# Reading an Interface: A Helical Minibinder on a DUF222 Domain

The target is a DUF222 domain-containing protein from Kineococcus radiotolerans, and the sequence shown may be one domain of it. The binder is a minibinder of 91 residues.

Target sequence: MPVRQAERVTDEDVPPDVATYQHHLQQLRSVDTDHDHAALTAALNDPDQLAGDAAAVDHLDRVAAQHSSAASFTAWLRQHEDLFPADSYCHHRAQQWLTLKHLQQNPQTPLSLAELDDWTQRQLSHHSDSPPHLRALADSGRTRRIRPLAQARLGQL

Starting binder: MEKLRKIVEENKDNPPALGRKLAEYINSLADEGDIELVREIAKLLIERLKKINIKVALLALLQAEKEALEDGLVDAVSVIKEAYIEYKKSQ

Folding the sequences together gives this model.
Amino acid sequence: MPVRQAERVTDEDVPPDVATYQHHLQQLRSVDTDHDHAALTAALNDPDQLAGDAAAVDHLDRVAAQHSSAASFTAWLRQHEDLFPADSYCHHRAQQWLTLKHLQQNPQTPLSLAELDDWTQRQLSHHSDSPPHLRALADSGRTRRIRPLAQARLGQL
Amino acid sequence: MEKLRKIVEENKDNPPALGRKLAEYINSLADEGDIELVREIAKLLIERLKKINIKVALLALLQAEKEALEDGLVDAVSVIKEAYIEYKKSQ
Repeated sequence: MPVRQAERVTDEDVPPDVATYQHHLQQLRSVDTDHDHAALTAALNDPDQLAGDAAAVDHLDRVAAQHSSAASFTAWLRQHEDLFPADSYCHHRAQQWLTLKHLQQNPQTPLSLAELDDWTQRQLSHHSDSPPHLRALADSGRTRRIRPLAQARLGQL
Repeated sequence: MEKLRKIVEENKDNPPALGRKLAEYINSLADEGDIELVREIAKLLIERLKKINIKVALLALLQAEKEALEDGLVDAVSVIKEAYIEYKKSQ
């Protein structure tokens, strides 16, 4: 057995095992999202749980971005609810996406910034078309980065 | 640091909430530009959680790194990776 693994330290600089992660990502991208349940199950059950979970979350983000409405994304989530129990990371991520989509569909509803996590505030600051949302984030967004992002976006409208 | 300890104690019995709050904490530090604190917190997160639920710690770091990368925060990405690499070397 080779014992000289120290020279591979830089390979360990990258996130989860790239081959396992890429395998699952490729499988998930090769199927219709109406028929992705088996591929998603395979990722979530991989013995390399970090790589499998990373691929599953990446897929969920990609699917969520493809849906323009909270309702259509919810339909996809119902087809996969057996994979996303309430205590799973994917369940939490799905809820973040649903919150974002509801806010995007309701641009006049005032933001409750104390109730919005930083991820949602950043997504709105990058992508919102709502001047009142962007003004609220520019004035009171939680972090030093969020506030100028929202101001820049507002100036682009 | 005291906020990391509080997050872990308050959420140790709810792994999804723990992972979410840890990633949020790291990203808020990165958003504030506190890169050296990001470095220290990422390492302490692994140290504190390795006996409790190491998978949650690693997923929180992965999520924090992904979000930092999406936002172009290259220095935050780098120091989060260091914590992961150090953990893998110790295994």

Everything below is computed: the structures and the outcomes are a model's predictions, and nothing has been measured.

## The site

The target offers three kinds of surface. One is acidic, with Asp13, Asp17, Asp48, Asp53, Asp58 and Asp61 spread along it. One is basic, made by Arg93, Arg122, Arg142, Arg144 and Arg145. Between the charges lie less polar residues, including Tyr21, Leu50, Ala51, Ala54, Val57 and Tyr89, with His92 close by.

The starting binder meets this surface mostly through charge. On its helix 2, Asp31 pairs with the target's Arg122 and Glu32 with Arg144. In the loop that follows, Asp34 also pairs with Arg144. On helix 4, Lys66 pairs with the target's Asp61, Glu67 with Arg93 and Arg122, and Asp71 with Arg122 and Arg145. Nonpolar contact is thin: Leu59 on helix 4 rests against the target's Leu50, and Tyr84 on helix 5 against Pro15.

Each variant below is compared with the best design so far, which at the outset is the starting binder. Before reading on from each edit, try to guess its outcome from the chemistry.

## Helix 4 and its neighbors

The first variant carries two helix 4 edits, K55T and D71H. Lys55 has no lasting contact with the target. Asp71 has many: salt bridges to Arg122 and Arg145, a hydrogen bond to His126, and a hydrogen bond from its own backbone to Arg145. With both edits in place, predicted affinity decreases sharply, and the starting binder remains the best design so far. The model finds no trustworthy placement for the variant, so there are no new contacts to read. A likely factor is that histidine lacks the full negative charge that aspartate offers two arginines, though the pair of edits was only tested together.

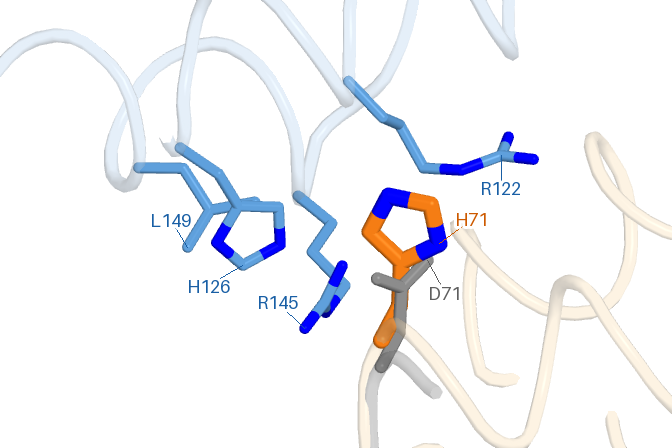
Close-up of D71H, laid onto the earlier design's pose, with the old side chain in gray, the new one in orange and the target's Arg122, His126, Arg145 and Leu149 in blue. Dashes in these pictures mark polar contacts in a single prediction; a bond that most other predictions lack is treated as absent in the text.

The next variant combines E32L on helix 2 with E67D on helix 4. Glu32 packs against the target's Thr143 and holds Arg144 through a salt bridge and two hydrogen bonds, one from the binder's backbone and one from the side chain to Arg144's backbone. Glu67 forms salt bridges with Arg93 and Arg122. Here too predicted affinity falls by a large margin, and the best design so far is unchanged. No dependable pose emerges. Leucine has no polar group to replace the side chain's hydrogen bond, which may contribute; the share owed to E67D is unknown.

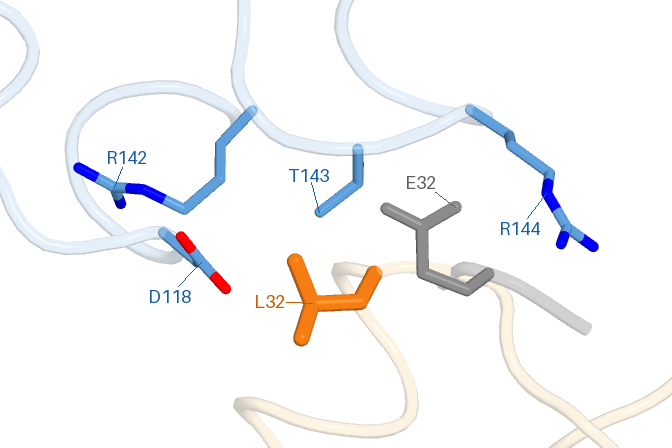
Close-up of E32L with the target's Asp118, Arg142, Thr143 and Arg144.

E65F is a single edit, also on helix 4. Glu65 makes no steady contact with the target, and the edit exchanges its charged side chain for a large aromatic one. Predicted affinity decreases greatly, so Glu65 stays. The model cannot place this variant with confidence, and the old contacts do not explain so large a drop.

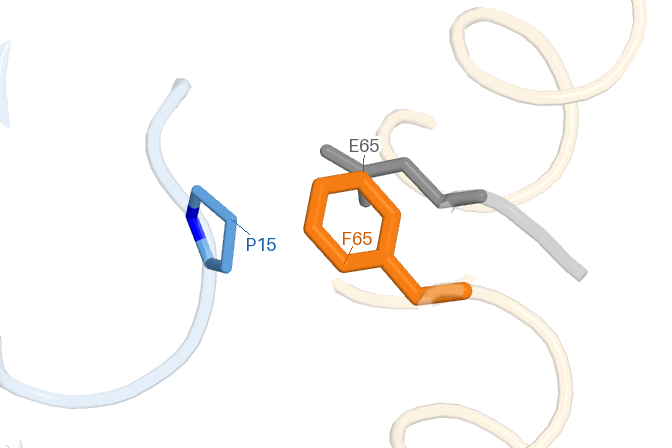
Close-up of E65F, laid onto the earlier design's pose, with the target's Pro15.

Q63D and K88I come together, one on helix 4 and one on helix 5. Gln63 only grazes the target's Tyr89 and Arg93, while Lys88 makes slight contact with Glu12. Predicted affinity decreases, plainly but less severely than in the variants above, and neither edit is kept. With no reliable pose for the variant and little contact beforehand, the result cannot be traced to either position.

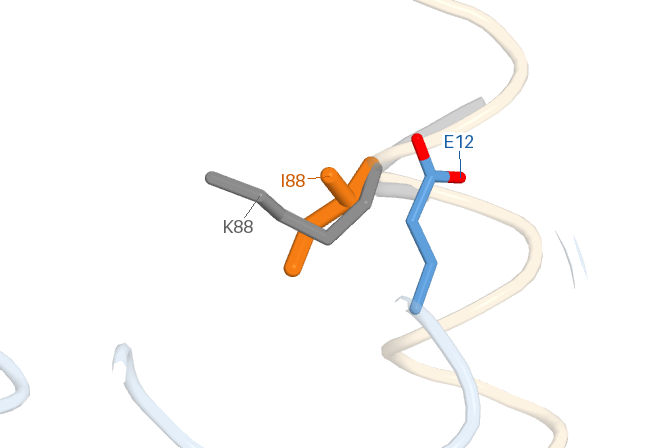
Close-up of K88I, laid onto the earlier design's pose, with the target's Glu12.

K55L and E67L put two leucines on helix 4. Lys55 still has no steady partner, whereas Glu67 bridges the target's Arg93 and Arg122. The variant suffers a large decrease in predicted affinity and is set aside. Its placement is uncertain. Leucine cannot pair with an arginine, so the loss at position 67 is a reasonable suspect, but the two edits are not separated here.

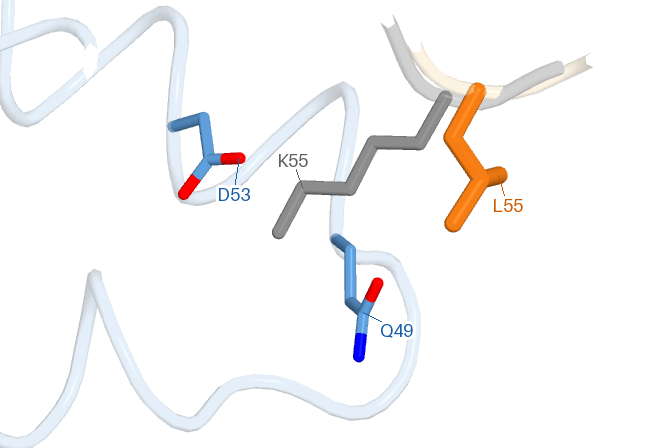
Close-up of K55L, laid onto the earlier design's pose, with the target's Gln49 and Asp53.

In K55Q with Q63E, the first edit removes a positive charge and the second adds a negative one. Lys55 has no settled contact, and Gln63 only brushes Tyr89 and Arg93 of the target. Predicted affinity decreases plainly, and the best design so far carries on without either edit. Again the model gives no firm pose. The target's Asp61 lies near this stretch of helix 4, so a new acid at position 63 may meet repulsion there; that is an inference, and K55Q could matter as well.

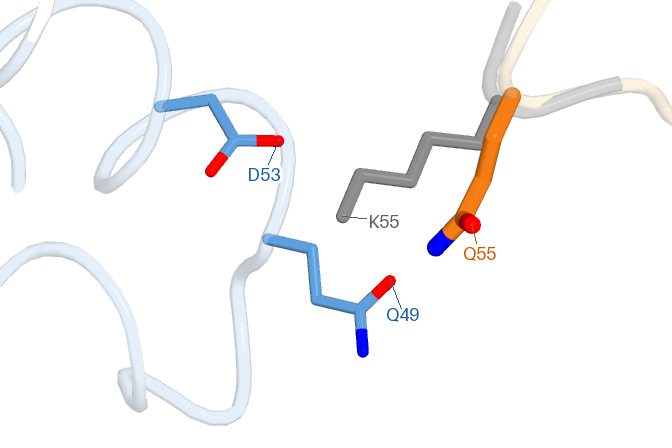
Close-up of K55Q, laid onto the earlier design's pose, with the target's Gln49 and Asp53.

E67A tests position 67 alone. Glu67's two salt bridges, to the target's Arg93 and Arg122, are what the edit takes away. The result is a sharp decrease in predicted affinity, and Glu67 is retained. No confident arrangement of the complex is found. Because nothing else changed, the drop belongs to this edit, and the likeliest reason is that two arginines lose their acidic partner.

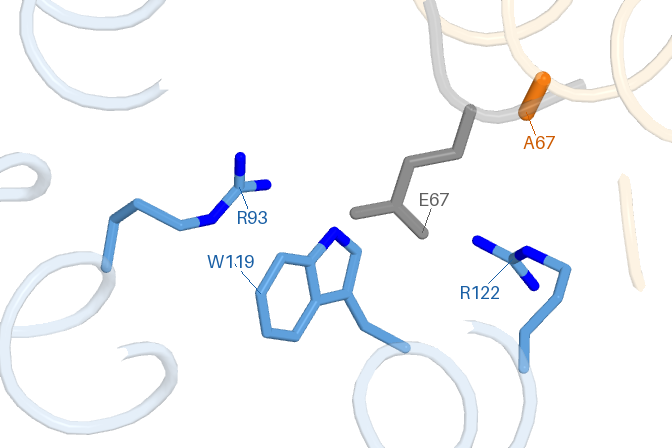
Close-up of E67A with the target's Arg93, Trp119 and Arg122.

L59Y and Q63R are both on helix 4. Leu59 packs against the target's Leu50 and nothing else, and Gln63 just touches Tyr89 and Arg93. Predicted affinity increases by a large margin, and this variant becomes the best design so far, with both edits carried forward. Tyr59 now packs against Val18, Tyr21, Leu50, Ala51 and Ala54. Arg63 forms a salt bridge with Asp61, although it also sits near the like charge of Arg93. The broader aromatic contact and the new charge pair probably both help, but their shares cannot be told apart.

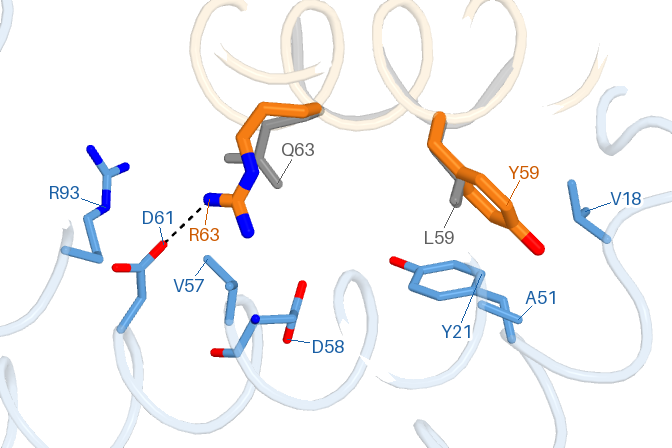
Close-up of L59Y and Q63R, the old binder laid onto the new pose, with the target's Val18, Tyr21, Ala51, Val57, Asp58, Asp61 and Arg93.

E67L returns, now on the improved binder and alongside K81Q on helix 5. Glu67 still bridges the target's Arg93 and Arg122, and Lys81 packs against Asp13 and pairs with its charge. Predicted affinity decreases steeply, and the best design so far does not change. The variant has no trustworthy pose. Both edits replace a charged side chain with an uncharged one where the target offers an opposite charge, which fits the fall without dividing the blame.

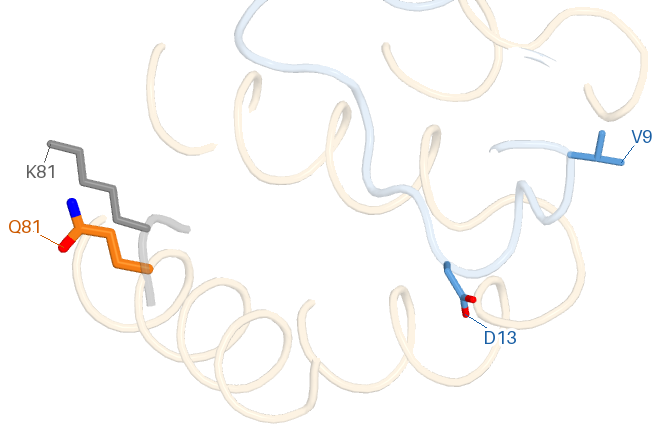
Close-up of K81Q with the target's Val9 and Asp13.

## The face of helix 2

G19Q is made alone. Gly19 has no side chain and no steady contact with the target. Predicted affinity increases, a clear step though not a large one, and Gln19 joins the best design so far. The new side chain packs against the target's Leu50 and Tyr89. The gain belongs to this edit, and the added contact surface is its likely source.

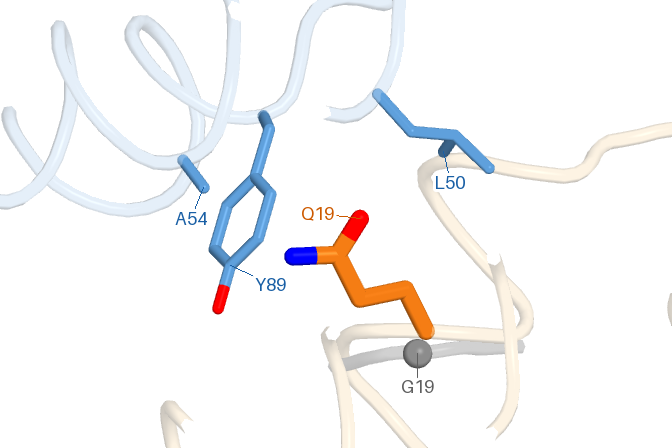
Close-up of G19Q with the target's Leu50, Ala54 and Tyr89.

E24Q and R63S pair helix 2 with helix 4. Glu24 barely meets the target's His92, and Arg63 holds its salt bridge to Asp61 while lying close to Arg93. The variant's predicted affinity decreases sharply, so Glu24 and Arg63 both stay. Gln24 makes only faint contact with His92 and Gln96, and Ser63 hydrogen-bonds to Tyr89. Elsewhere, the binder's Tyr59 gains a hydrogen bond to the backbone of Asp17, while its Pro15 and Pro16 lose their packing on Leu50. Losing the charge pair with Asp61 is a plausible cause, since serine is neutral, but E24Q is not ruled out.

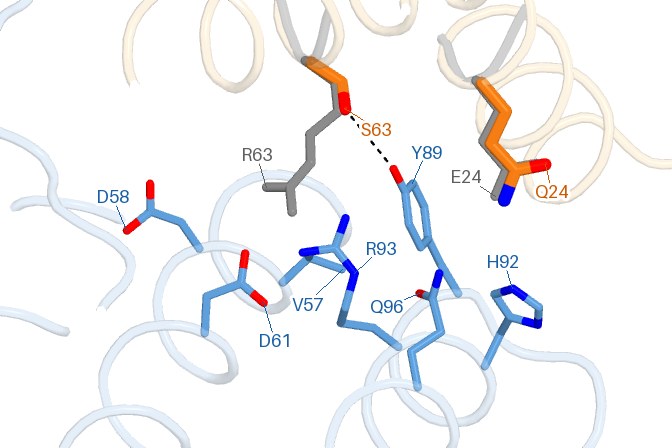
Close-up of R63S and E24Q with the target's Val57, Asp58, Asp61, Tyr89, His92, Arg93 and Gln96.

R20E reverses a charge on helix 2. Arg20 packs against the target's Tyr89 and His92 and hydrogen-bonds to His92. Predicted affinity decreases, and Arg20 is kept. Glu20 packs on Val57 and Tyr89 instead, and the neighboring Gln19 no longer packs on Tyr89. The lost hydrogen bond to His92 may account for some of the drop, which here has a single edit behind it.

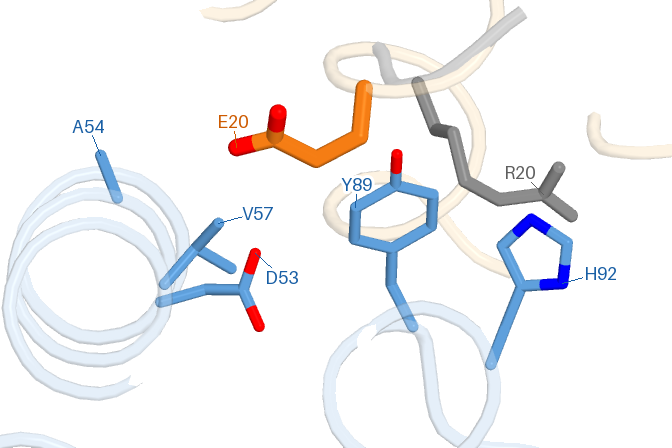
Close-up of R20E with the target's Asp53, Ala54, Val57, Tyr89 and His92.

## The loop after helix 2, and helix 5

D34W sits in the loop and K81I on helix 5. Asp34 forms a salt bridge with the target's Arg144, and Lys81 forms one with Asp13. Predicted affinity falls heavily, and the best design so far keeps both charged residues. No reliable pose is available. Neither tryptophan nor isoleucine can replace a salt bridge, so either edit, or both, could be responsible.

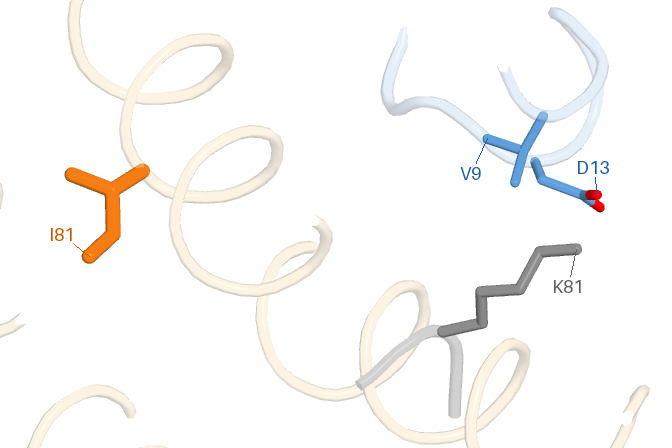
Close-up of K81I, laid onto the earlier design's pose, with the target's Val9 and Asp13.

## Helix 2 beside the arginines and the acids

E32Q takes the charge from Glu32 but leaves a polar side chain of similar size. Glu32 packs on the target's Thr143, pairs with Arg144, and shares two hydrogen bonds with it. Predicted affinity is essentially unchanged, and Glu32 stays in the best design so far. Gln32 keeps the packing and both hydrogen bonds and loses only the salt bridge, while Tyr59 gains a hydrogen bond to the backbone of Asp17. The surviving polar contacts may be what matters most at this position.

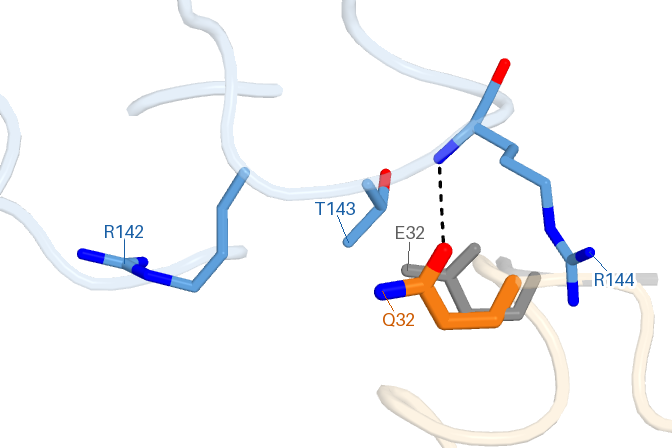
Close-up of E32Q with the target's Arg142, Thr143 and Arg144.

R20I is joined by E65D on helix 4. Arg20 packs on the target's Tyr89 and His92 and hydrogen-bonds to His92, while Glu65 scarcely reaches Val9. There is a large decrease in predicted affinity, and both edits are dropped. Ile20 packs on Val57 and Tyr89, and Asp65 has no steady contact. Gln19 loses its packing on Tyr89, though Glu24 gains a hydrogen bond to that residue. Isoleucine cannot hydrogen-bond to His92 through its side chain, which may explain part of the loss; E65D clouds the rest.

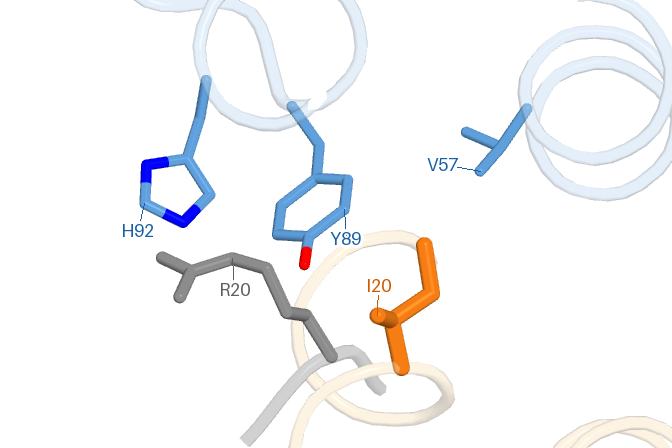
Close-up of R20I with the target's Val57, Tyr89 and His92.

V8I is a small change on helix 1, and P16K a larger one on helix 2. Val8 has no steady contact, while Pro16 packs against the target's Gln49 and Leu50. Predicted affinity decreases, and Val8 and Pro16 remain. Ile8 still touches nothing lastingly. Lys16 packs on Gln49 and Asp53 but forms no salt bridge in the model, and Gln19 again loses Tyr89. The missing contact with Leu50 may cost something, though the two edits remain entangled.

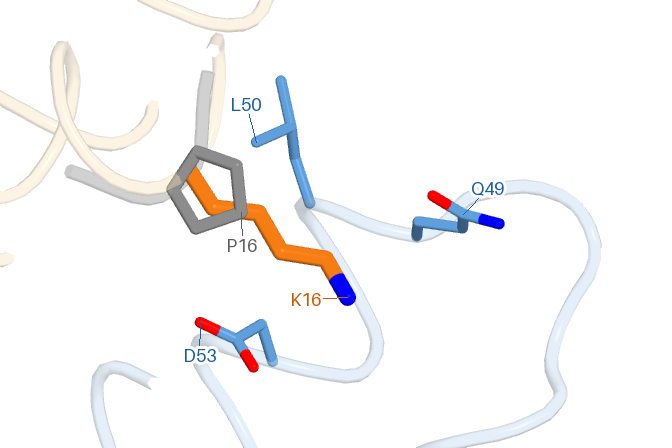
Close-up of P16K with the target's Gln49, Leu50 and Asp53.

P16R puts a different positive charge on helix 2, and K88Y puts an aromatic ring on helix 5. Pro16 packs on the target's Gln49 and Leu50, and Lys88 makes only marginal contact with Glu12. Predicted affinity increases clearly, and both edits enter the best design so far. Arg16 packs on Gln49 and forms a salt bridge with Asp53. Tyr88 packs on Pro15, Pro16 and Asp17 and hydrogen-bonds to Asp17. The new charge pair and the new aromatic contact are both plausible sources of the gain, but only their sum is known.

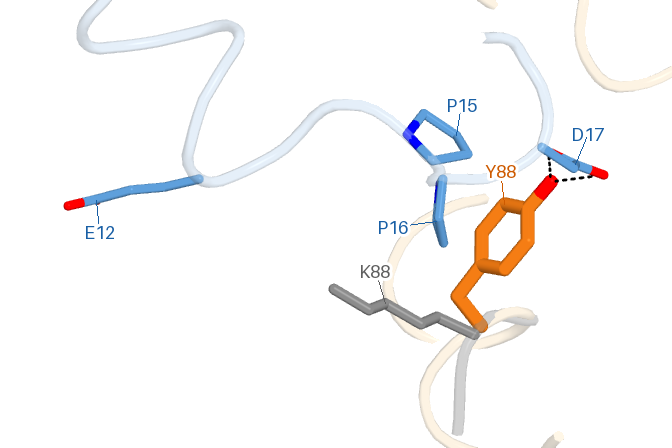
Close-up of K88Y with the target's Glu12, Pro15, Pro16 and Asp17.

## The finished binder

This last variant is the best overall. It carries P16R, G19Q, L59Y, Q63R and K88Y, and its predicted affinity is far above that of the starting binder.

Final binder: MEKLRKIVEENKDNPRALQRKLAEYINSLADEGDIELVREIAKLLIERLKKINIKVALYALLRAEKEALEDGLVDAVSVIKEAYIEYYKSQ

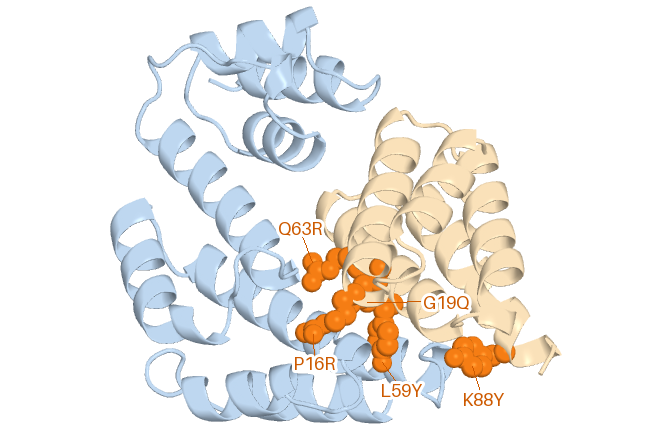
The whole final complex, with the target in pale blue, the binder in pale orange and the side chains that differ from the start shown as orange spheres.

## What this target wants from a binder

The predictions favor a binder that matches the target's charges and fills the less polar ground between them. Facing the target's arginines, position 67 has the clearest demand. Alanine alone there brings a large loss, and the variants with leucine or aspartate also fall, so glutamate is the choice to keep. Acids at 34 and 71 look valuable for the same reason, but each was changed only alongside another edit. Position 32 is more forgiving: glutamine does as well as glutamate, while leucine appeared only in a losing pair. A polar side chain seems enough there.

Facing the target's acids, the predictions favor positive charge. Arginine at 63 pairs with Asp61 and arrived in a winning pair, while aspartate, glutamate and serine all came in losing ones. Arginine at 16 pairs with Asp53, whereas lysine formed no such bridge; both came with partner edits. Lysine at 81 pairs with Asp13 and is prudent to keep, with the same reservation. At position 20, arginine suits Tyr89 and His92, and glutamate alone is worse.

For the less polar ground, glutamine at 19 is a gain on its own, reaching Leu50 and Tyr89. Tyrosine at 59, spread over Val18, Tyr21, Leu50, Ala51 and Ala54, and tyrosine at 88, against Pro15, Pro16 and Asp17, both belong to winning pairs. Aromatic side chains are not welcome everywhere, however: phenylalanine at 65 alone brings a large loss that the contacts do not explain.

What to avoid, then, is removing an acid that faces the arginines, placing an acid near Asp61, or assuming that a residue with little contact is free to change. Lys55 makes the last point with some doubt. It touched nothing steadily at the start, every variant that replaced it lost ground alongside a second edit, and in the final model it pairs with the target's Asp48.